Scientist: Which surface of the target, Archease, does this 90-residue minibinder cover?

Colleague: An exposed strand, the neighbouring helix and nearby loops. Structures and outcomes here are all computed, and none is confirmed by experiment.

Scientist: The target is: MPFRYLPHTADAEFIAEGNSWEEVFSESAKAMLSIMCDLKRVEGKIEKEIELKAKSREDLLHDFLDELLYIFETENLIFKEFKLEIEDTRLRCKCYGERFDPKKHEAGGLVKAVTYHNLKTWEERGKKFARVVLDL

The starting binder is: GREALEKIRDAAKEGLEEKEPGKPLRILVWVPRRIKDIYSAEDIADFLEANGLYVASYRRMKDSVRLNVAFKDNPEPEYRATVHVIFRDQ

Computed backbone of the complex, before any changes:
């Protein structure tokens, strides 16, 4: 055959859990960014502040994760620690990290997009959860 | 000042009229730098909502505002576009 189709990257899905929405959002950020490198190797040398507002918690989570990808793509910054304040669907976050270095941080896969597919937040027996699907 | 809000609204509506469901769409709108001192991101969002648009989310950056918008009749993610309002003198 003069050509053949190659397999393509599958989506990634995670569930984040916490005792507060701040914890759930922080764990979601770590879950996504850990695909791209070893976050244990990232130092909190640089602070960035993010301020968001949305009509739902799902939209707030989507936009928060999308902003972290945007900053990575446009400023070459990757974060490992998130000090979040969430009130209803308003979010402030101080993000701590540094300039991305593929060798230092042991670069991993690519996250192309945060999707709305099966995006959900919920509560169960006093714990809070988020499910996110990423396009790799 | 109000002319900038109307420019943002008109650009958003014009772009949304050509939106294909599920296909990403970005709409860039340049307005004078002074506008960022006159209208907050919330003011811009409120104006768009008063004019038949659904604003799912917005955020403020140093020299821009990004808003995720749709027509109120079709607020689901596949009908949304991202409006980038850029504060820059021509």
């Amino acid at each position: 055959m003069p050509f053949r189709y190659l397999p393509h990257t599958a989506d990634a899905e995670f569930i984040a859990e916490g005792n507060s929405w701040e914890e759930v959002f922080s764990e979601s950020a770590k879950a996504m960014l850990s695909i791209m490198c070893d976050l244990k190797r990232v130092e909190g040398k640089i602070e960035k502040e993010i301020e968001l507002k949305a009509k739902s918690r799902e939209d707030l989570l989507h936009d928060f994760l999308d902003e972290l990808l945007y900053i990575f793509e446009t400023e070459n910054l990757i974060f490992k620690e998130f000090k979040l304040e969430i009130e209803d669907t308003r979010l402030r976050c101080k993000c701590y990290g540094e300039r991305f270095d593929p060798k230092k941080h042991e670069a991993g896969g690519l996250v192309k997009a945060v999707t709305y597919h099966n995006l959900k937040t919920w509560e169960e027996r006093g714990k809070k959860f988020a499910r996110v699907v990423l396009d790799l | 000042g109000r002319e900038a809000l109307e420019k943002i609204r008109d650009a958003a509506k014009e772009g949304l009229e050509e939106k294909e469901p599920g296909k990403p769409l970005r709409i860039l709108v340049w307005v004078p730098r002074r506008i960022k001192d006159i209208y907050s991101a919330e003011d811009i969002a409120d104006f768009l909502e008063a004019n038949g648009l659904y604003v799912a989310s917005y955020r403020r950056m140093k020299d821009s505002v990004r808003l995720n918008v749709a027509f109120k009749d079709n607020p689901e993610p596949e009908y949304r576009a991202t409006v980038h309002v850029i504060f820059r003198d021509q």

Does Y58Q, in the binder's second strand, strengthen or weaken the complex?

Colleague: Weakens it, in the prediction. Binder Tyr58 pairs backbones with target Lys53 and packs against it. With glutamine no reliable pose emerges, so lost packing is only a possible cause.

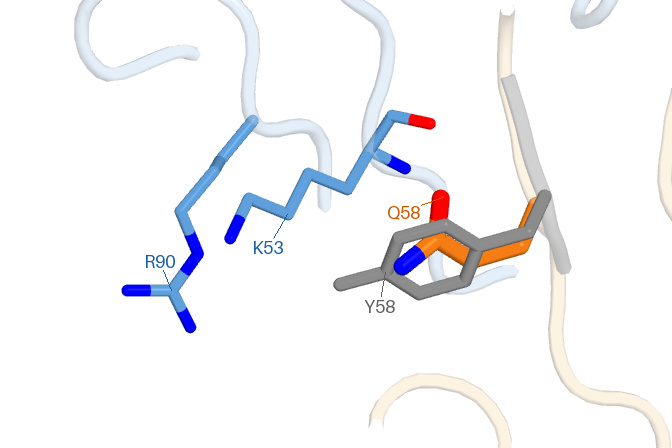
Y58Q near target Lys53 and Arg90, with the old side chain gray, the new one orange and target residues blue. In every panel, a dashed line is a polar contact in that particular model; only those that persist from model to model count as bonds in the text.

Scientist: Does the R59M mutant, next along that strand, weaken or strengthen the association?

Colleague: It is predicted to strengthen it greatly, and becomes the best design so far. Binder Arg59 lies against target Leu52 and Glu67, forming a salt bridge with the latter. Methionine gives up the bridge but touches both, suggesting that a greasy side chain suits this spot beside the leucine.

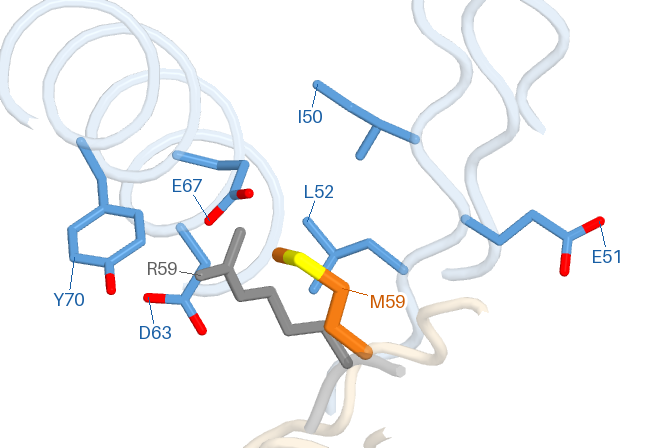
R59M with target Ile50, Glu51, Leu52, Asp63, Glu67 and Tyr70.

Scientist: Weaker or stronger: the binder with K62G, in a loop?

Colleague: Neither, as modelled, so Lys62 stays. Neither lysine nor glycine makes lasting contact with the target.

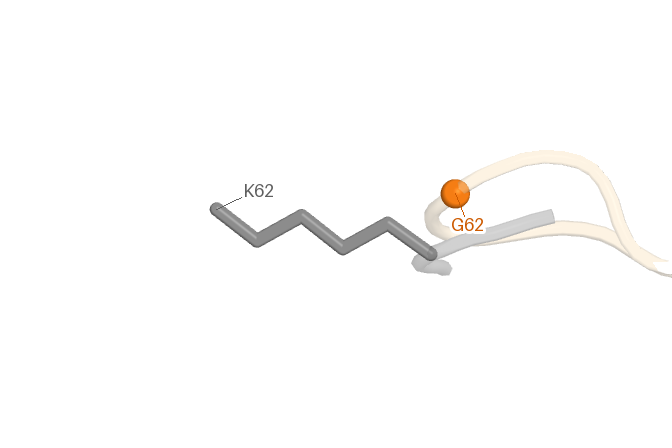
K62G, with no target residue close enough to draw.

Scientist: Does E42L, in the binder's third helix, strengthen or weaken the complex?

Colleague: Predicted binding drops sharply. Binder Glu42 only grazes target Arg90, and leucine has no stable contact. That hardly explains so large a loss, though a negative charge may suit this basic neighbourhood.

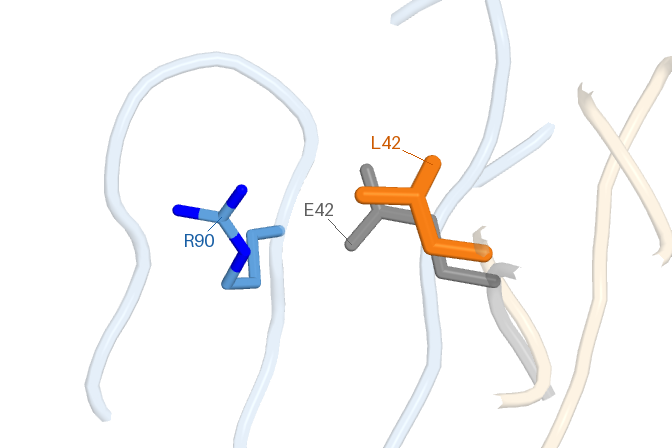
E42L near target Arg90.

Scientist: Does the Y58E mutant weaken or strengthen the association?

Colleague: Strengthens it, by the prediction, making this the best design so far. Glutamate keeps tyrosine's backbone pairing and packing with target Lys53. Elsewhere, binder Glu42 gains a salt bridge to Lys53, while binder Arg26 bridges to target Asp66 and rests on Tyr70. Since similarly shaped glutamine loses ground here, the charge probably matters.

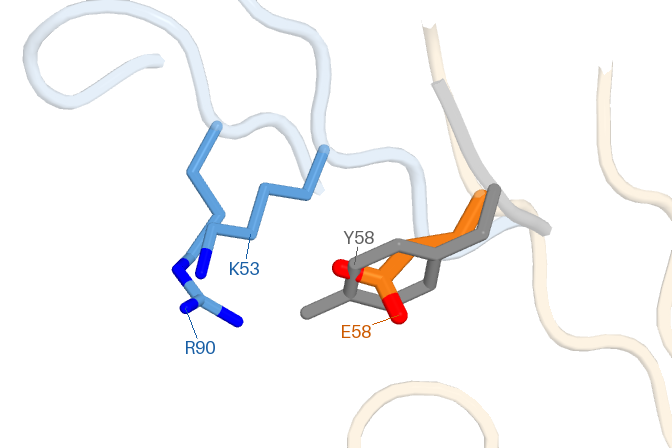
Y58E near target Lys53 and Arg90.

Scientist: Weaker or stronger: the binder with S57Q, also in the second strand?

Colleague: Much weaker, as computed. Binder Ser57 nestles against target Ala54 and hydrogen-bonds to Asp63. The mutant has no dependable pose; glutamine may be too long for the space.

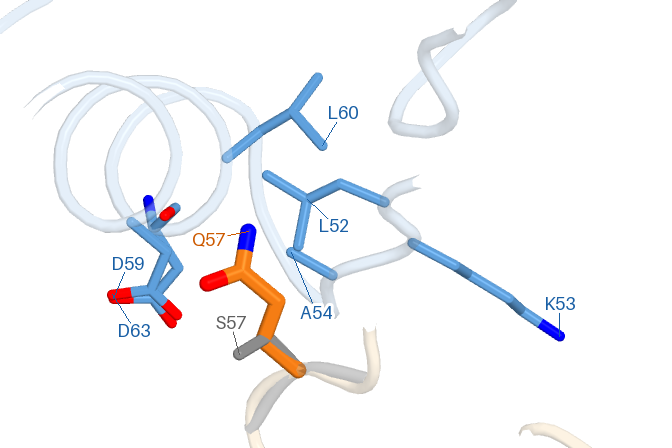
S57Q laid onto the earlier design's pose, with target Leu52, Lys53, Ala54, Asp59, Leu60 and Asp63.

Scientist: Does S64T, in the binder's third strand, strengthen or weaken the complex?

Colleague: The prediction is stronger, and the swap joins the best design so far. Neither residue consistently touches the target, so contacts offer no explanation. Threonine's branched side chain generally favors strands and might steady the binder.

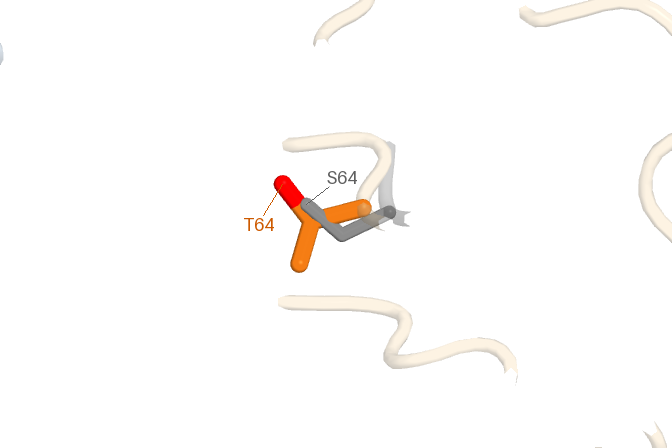
S64T, with no target residue close enough to draw.

Scientist: Does the R26N mutant, in the first strand, weaken or strengthen the association?

Colleague: It is expected to weaken it greatly. Binder Arg26 bridges to target Asp66 and leans on Tyr70; short, neutral asparagine does neither. Binder Arg66 picks up Tyr70 but loses its own bridge to Asp66. Binder Met61 also leaves target Ile50, and binder Asn68 loses its hydrogen bond to Asp63. Both reach and charge seem useful here.

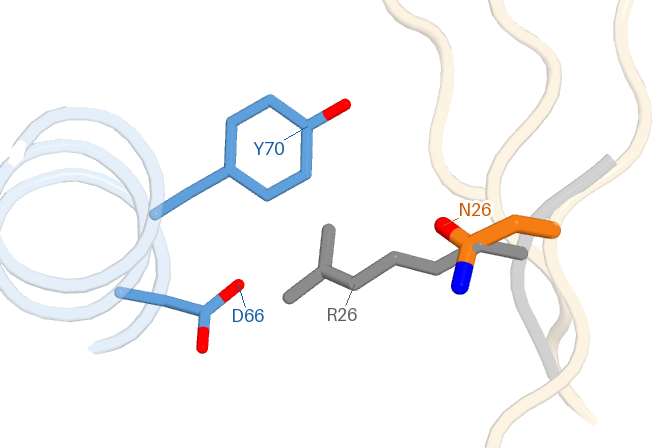
R26N near target Asp66 and Tyr70.

Scientist: Weaker or stronger: the binder with E49Q, in the third helix?

Colleague: About the same in the model, so Glu49 stays. Its salt bridge to target Lys55 becomes a hydrogen bond, which apparently serves as well.

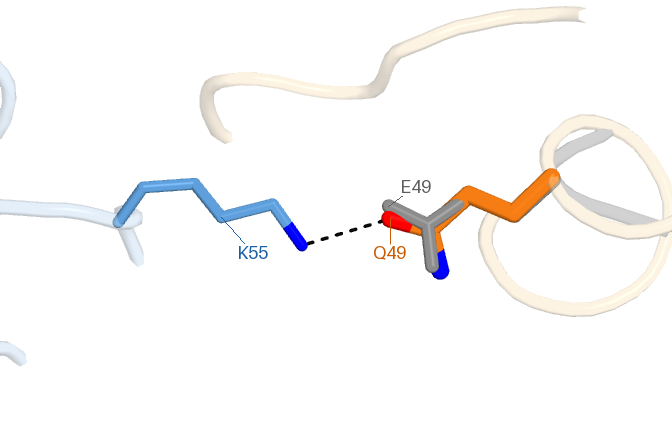
E49Q beside target Lys55.

Scientist: Does R66K, in the third strand, strengthen or weaken the complex?

Colleague: Weakens it, computationally. Binder Arg66 packs against and bridges to both target Asp66 and Glu67. Lysine bridges only to Glu67 and lies against Tyr70, while the binder's Arg26 bridge and Met61 contact with target Ile50 disappear. Arginine's broad charged tip probably spans the two acids better.

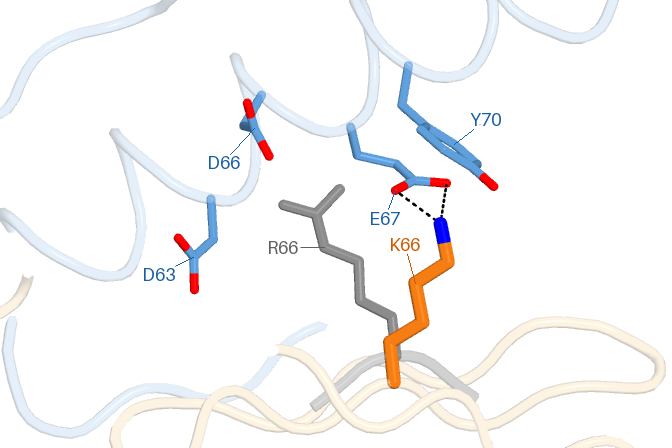
R66K with target Asp63, Asp66, Glu67 and Tyr70.

Scientist: Does the R80S mutant, in the fourth strand, weaken or strengthen the association?

Colleague: The predicted association is far weaker. Binder Arg80 forms a salt bridge with target Asp59, and with serine the model cannot place the binder confidently. That bridge may be an anchor.

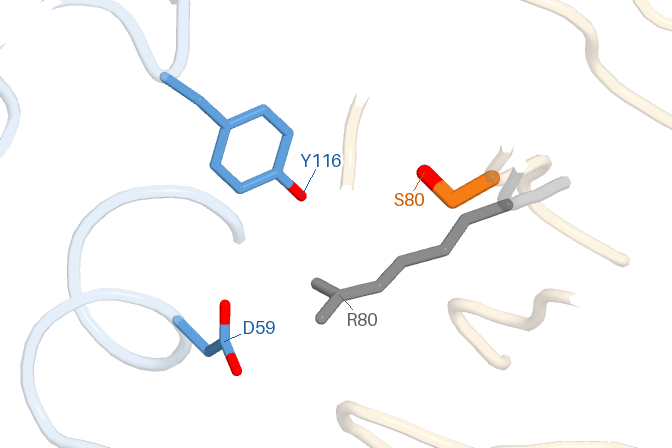
R80S near target Asp59 and Tyr116.

Scientist: Weaker or stronger: the binder with E58Y, restoring tyrosine?

Colleague: Far weaker, as predicted. In the best design so far, binder Glu58 also forms a salt bridge with target Lys53; tyrosine keeps only the backbone pairing and packing. Binder Arg66 gains target Tyr70, but binder Arg26 loses its bridge to Asp66, Arg60 its backbone bond to Glu51, and Met61 its contact with Ile50. The acid may help seat the whole strand.

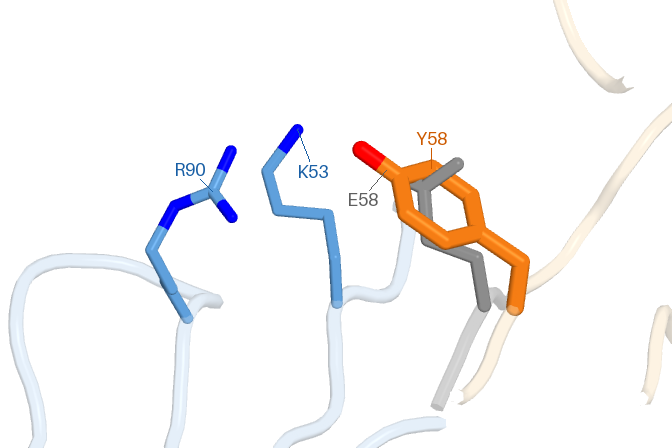
E58Y near target Lys53 and Arg90.

Scientist: Does E58W strengthen or weaken the complex?

Colleague: Weakens it, in the model. Tryptophan keeps the backbone pairing and spreads across target Glu51, Lys53 and Arg90, and binder Arg60 gains a bridge to Glu51. But the bridge from position 58 to Lys53 goes, as do the binder's Arg26 bridge, Met61 contact with Ile50 and Asn68 hydrogen bond to target Tyr116. Wider packing seems not to replace the charge.

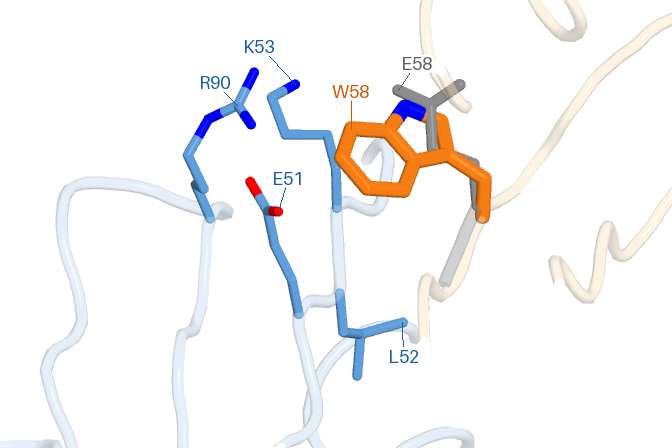
E58W with target Glu51, Leu52, Lys53 and Arg90.

Scientist: Does the E58K mutant weaken or strengthen the association?

Colleague: A large weakening is predicted. Backbone pairing and packing with target Lys53 survive, but the salt bridge gives way to neighbouring positive charges, which presumably repel.

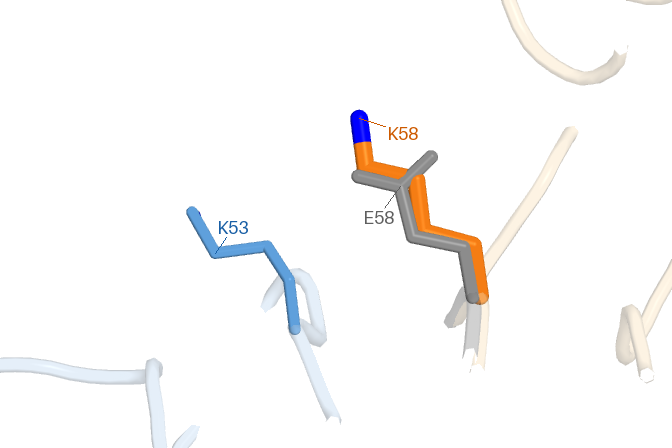
E58K beside target Lys53.

Scientist: Weaker or stronger: the binder with V55E, in the second strand?

Colleague: Much weaker, by the calculation. Binder Val55 just brushes target Lys55; glutamate makes a hydrogen bond to it through the backbone, but no salt bridge. Binder Arg66 trades its bridge to target Asp66 for contact with Tyr70, while binder Met61 loses Ile50 and Asn68 loses its bond to Tyr116. Perhaps valine holds the strand in shape.

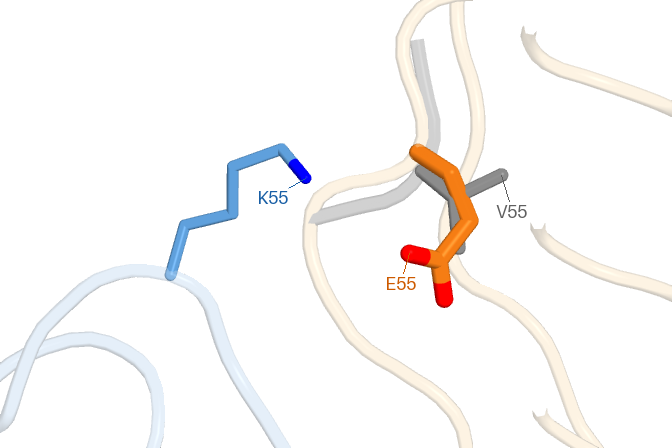
V55E beside target Lys55.

Scientist: Does L28H, in the first strand, strengthen or weaken the complex?

Colleague: It is predicted to strengthen it, giving a new best design so far. Binder Leu28 has no lasting target contact, whereas histidine hydrogen-bonds to target Tyr70. Its ring nitrogens offer a polar partner that leucine lacks, which plausibly accounts for the gain.

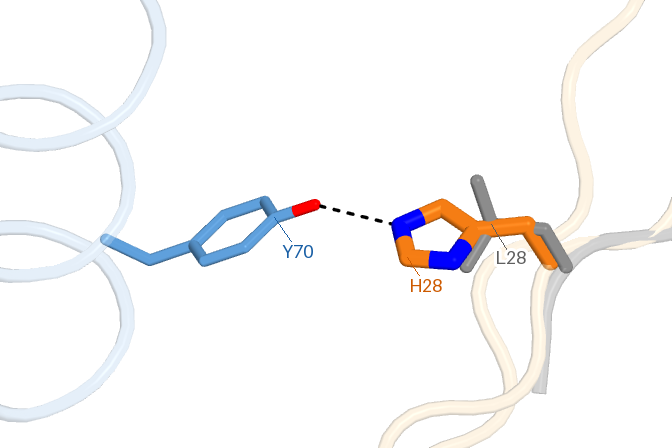
L28H beside target Tyr70.

Scientist: Which design is best overall?

Colleague: That one, carrying R59M, Y58E, S64T and L28H. Its modelled interface is confident, and its predicted binding is far better than at the start.

Its sequence is: GREALEKIRDAAKEGLEEKEPGKPLRIHVWVPRRIKDIYSAEDIADFLEANGLYVASEMRMKDTVRLNVAFKDNPEPEYRATVHVIFRDQ

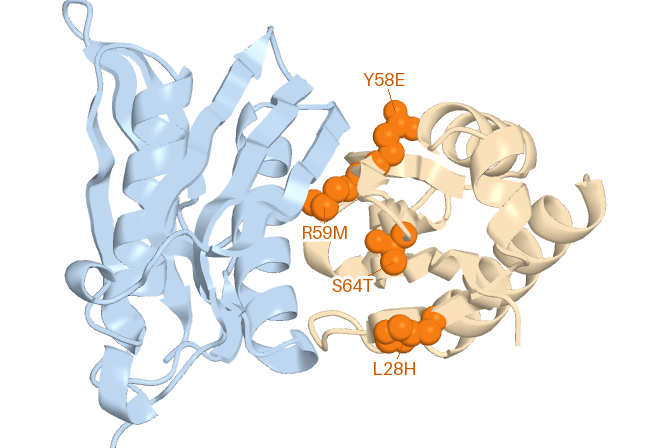
The whole final complex, with the target pale blue, the binder pale orange and side chains that differ from the start as orange spheres.

Scientist: So what does this target want from a binder?

Colleague: The predictions favor a strand pairing backbones with target Glu51, Lys53 and Lys55. Along it, they prefer valine at binder position 55, small serine at 57, glutamate at 58 beside target Lys53, and methionine at 59 against target Ile50 and Leu52. Binder Glu42 adds another acid near Lys53.

Facing the target's helix, they favor arginines at binder positions 26, 66 and 80 to meet Asp66, Glu67 and Asp59, and histidine at 28 for Tyr70. Threonine at binder position 64 helps without steady contact, while 49 tolerates glutamine and 62 glycine.

They argue against shortening those arginines, even to lysine at 66, and against glutamine at 57, glutamate at 55, leucine at 42, or a neutral or positive side chain at 58.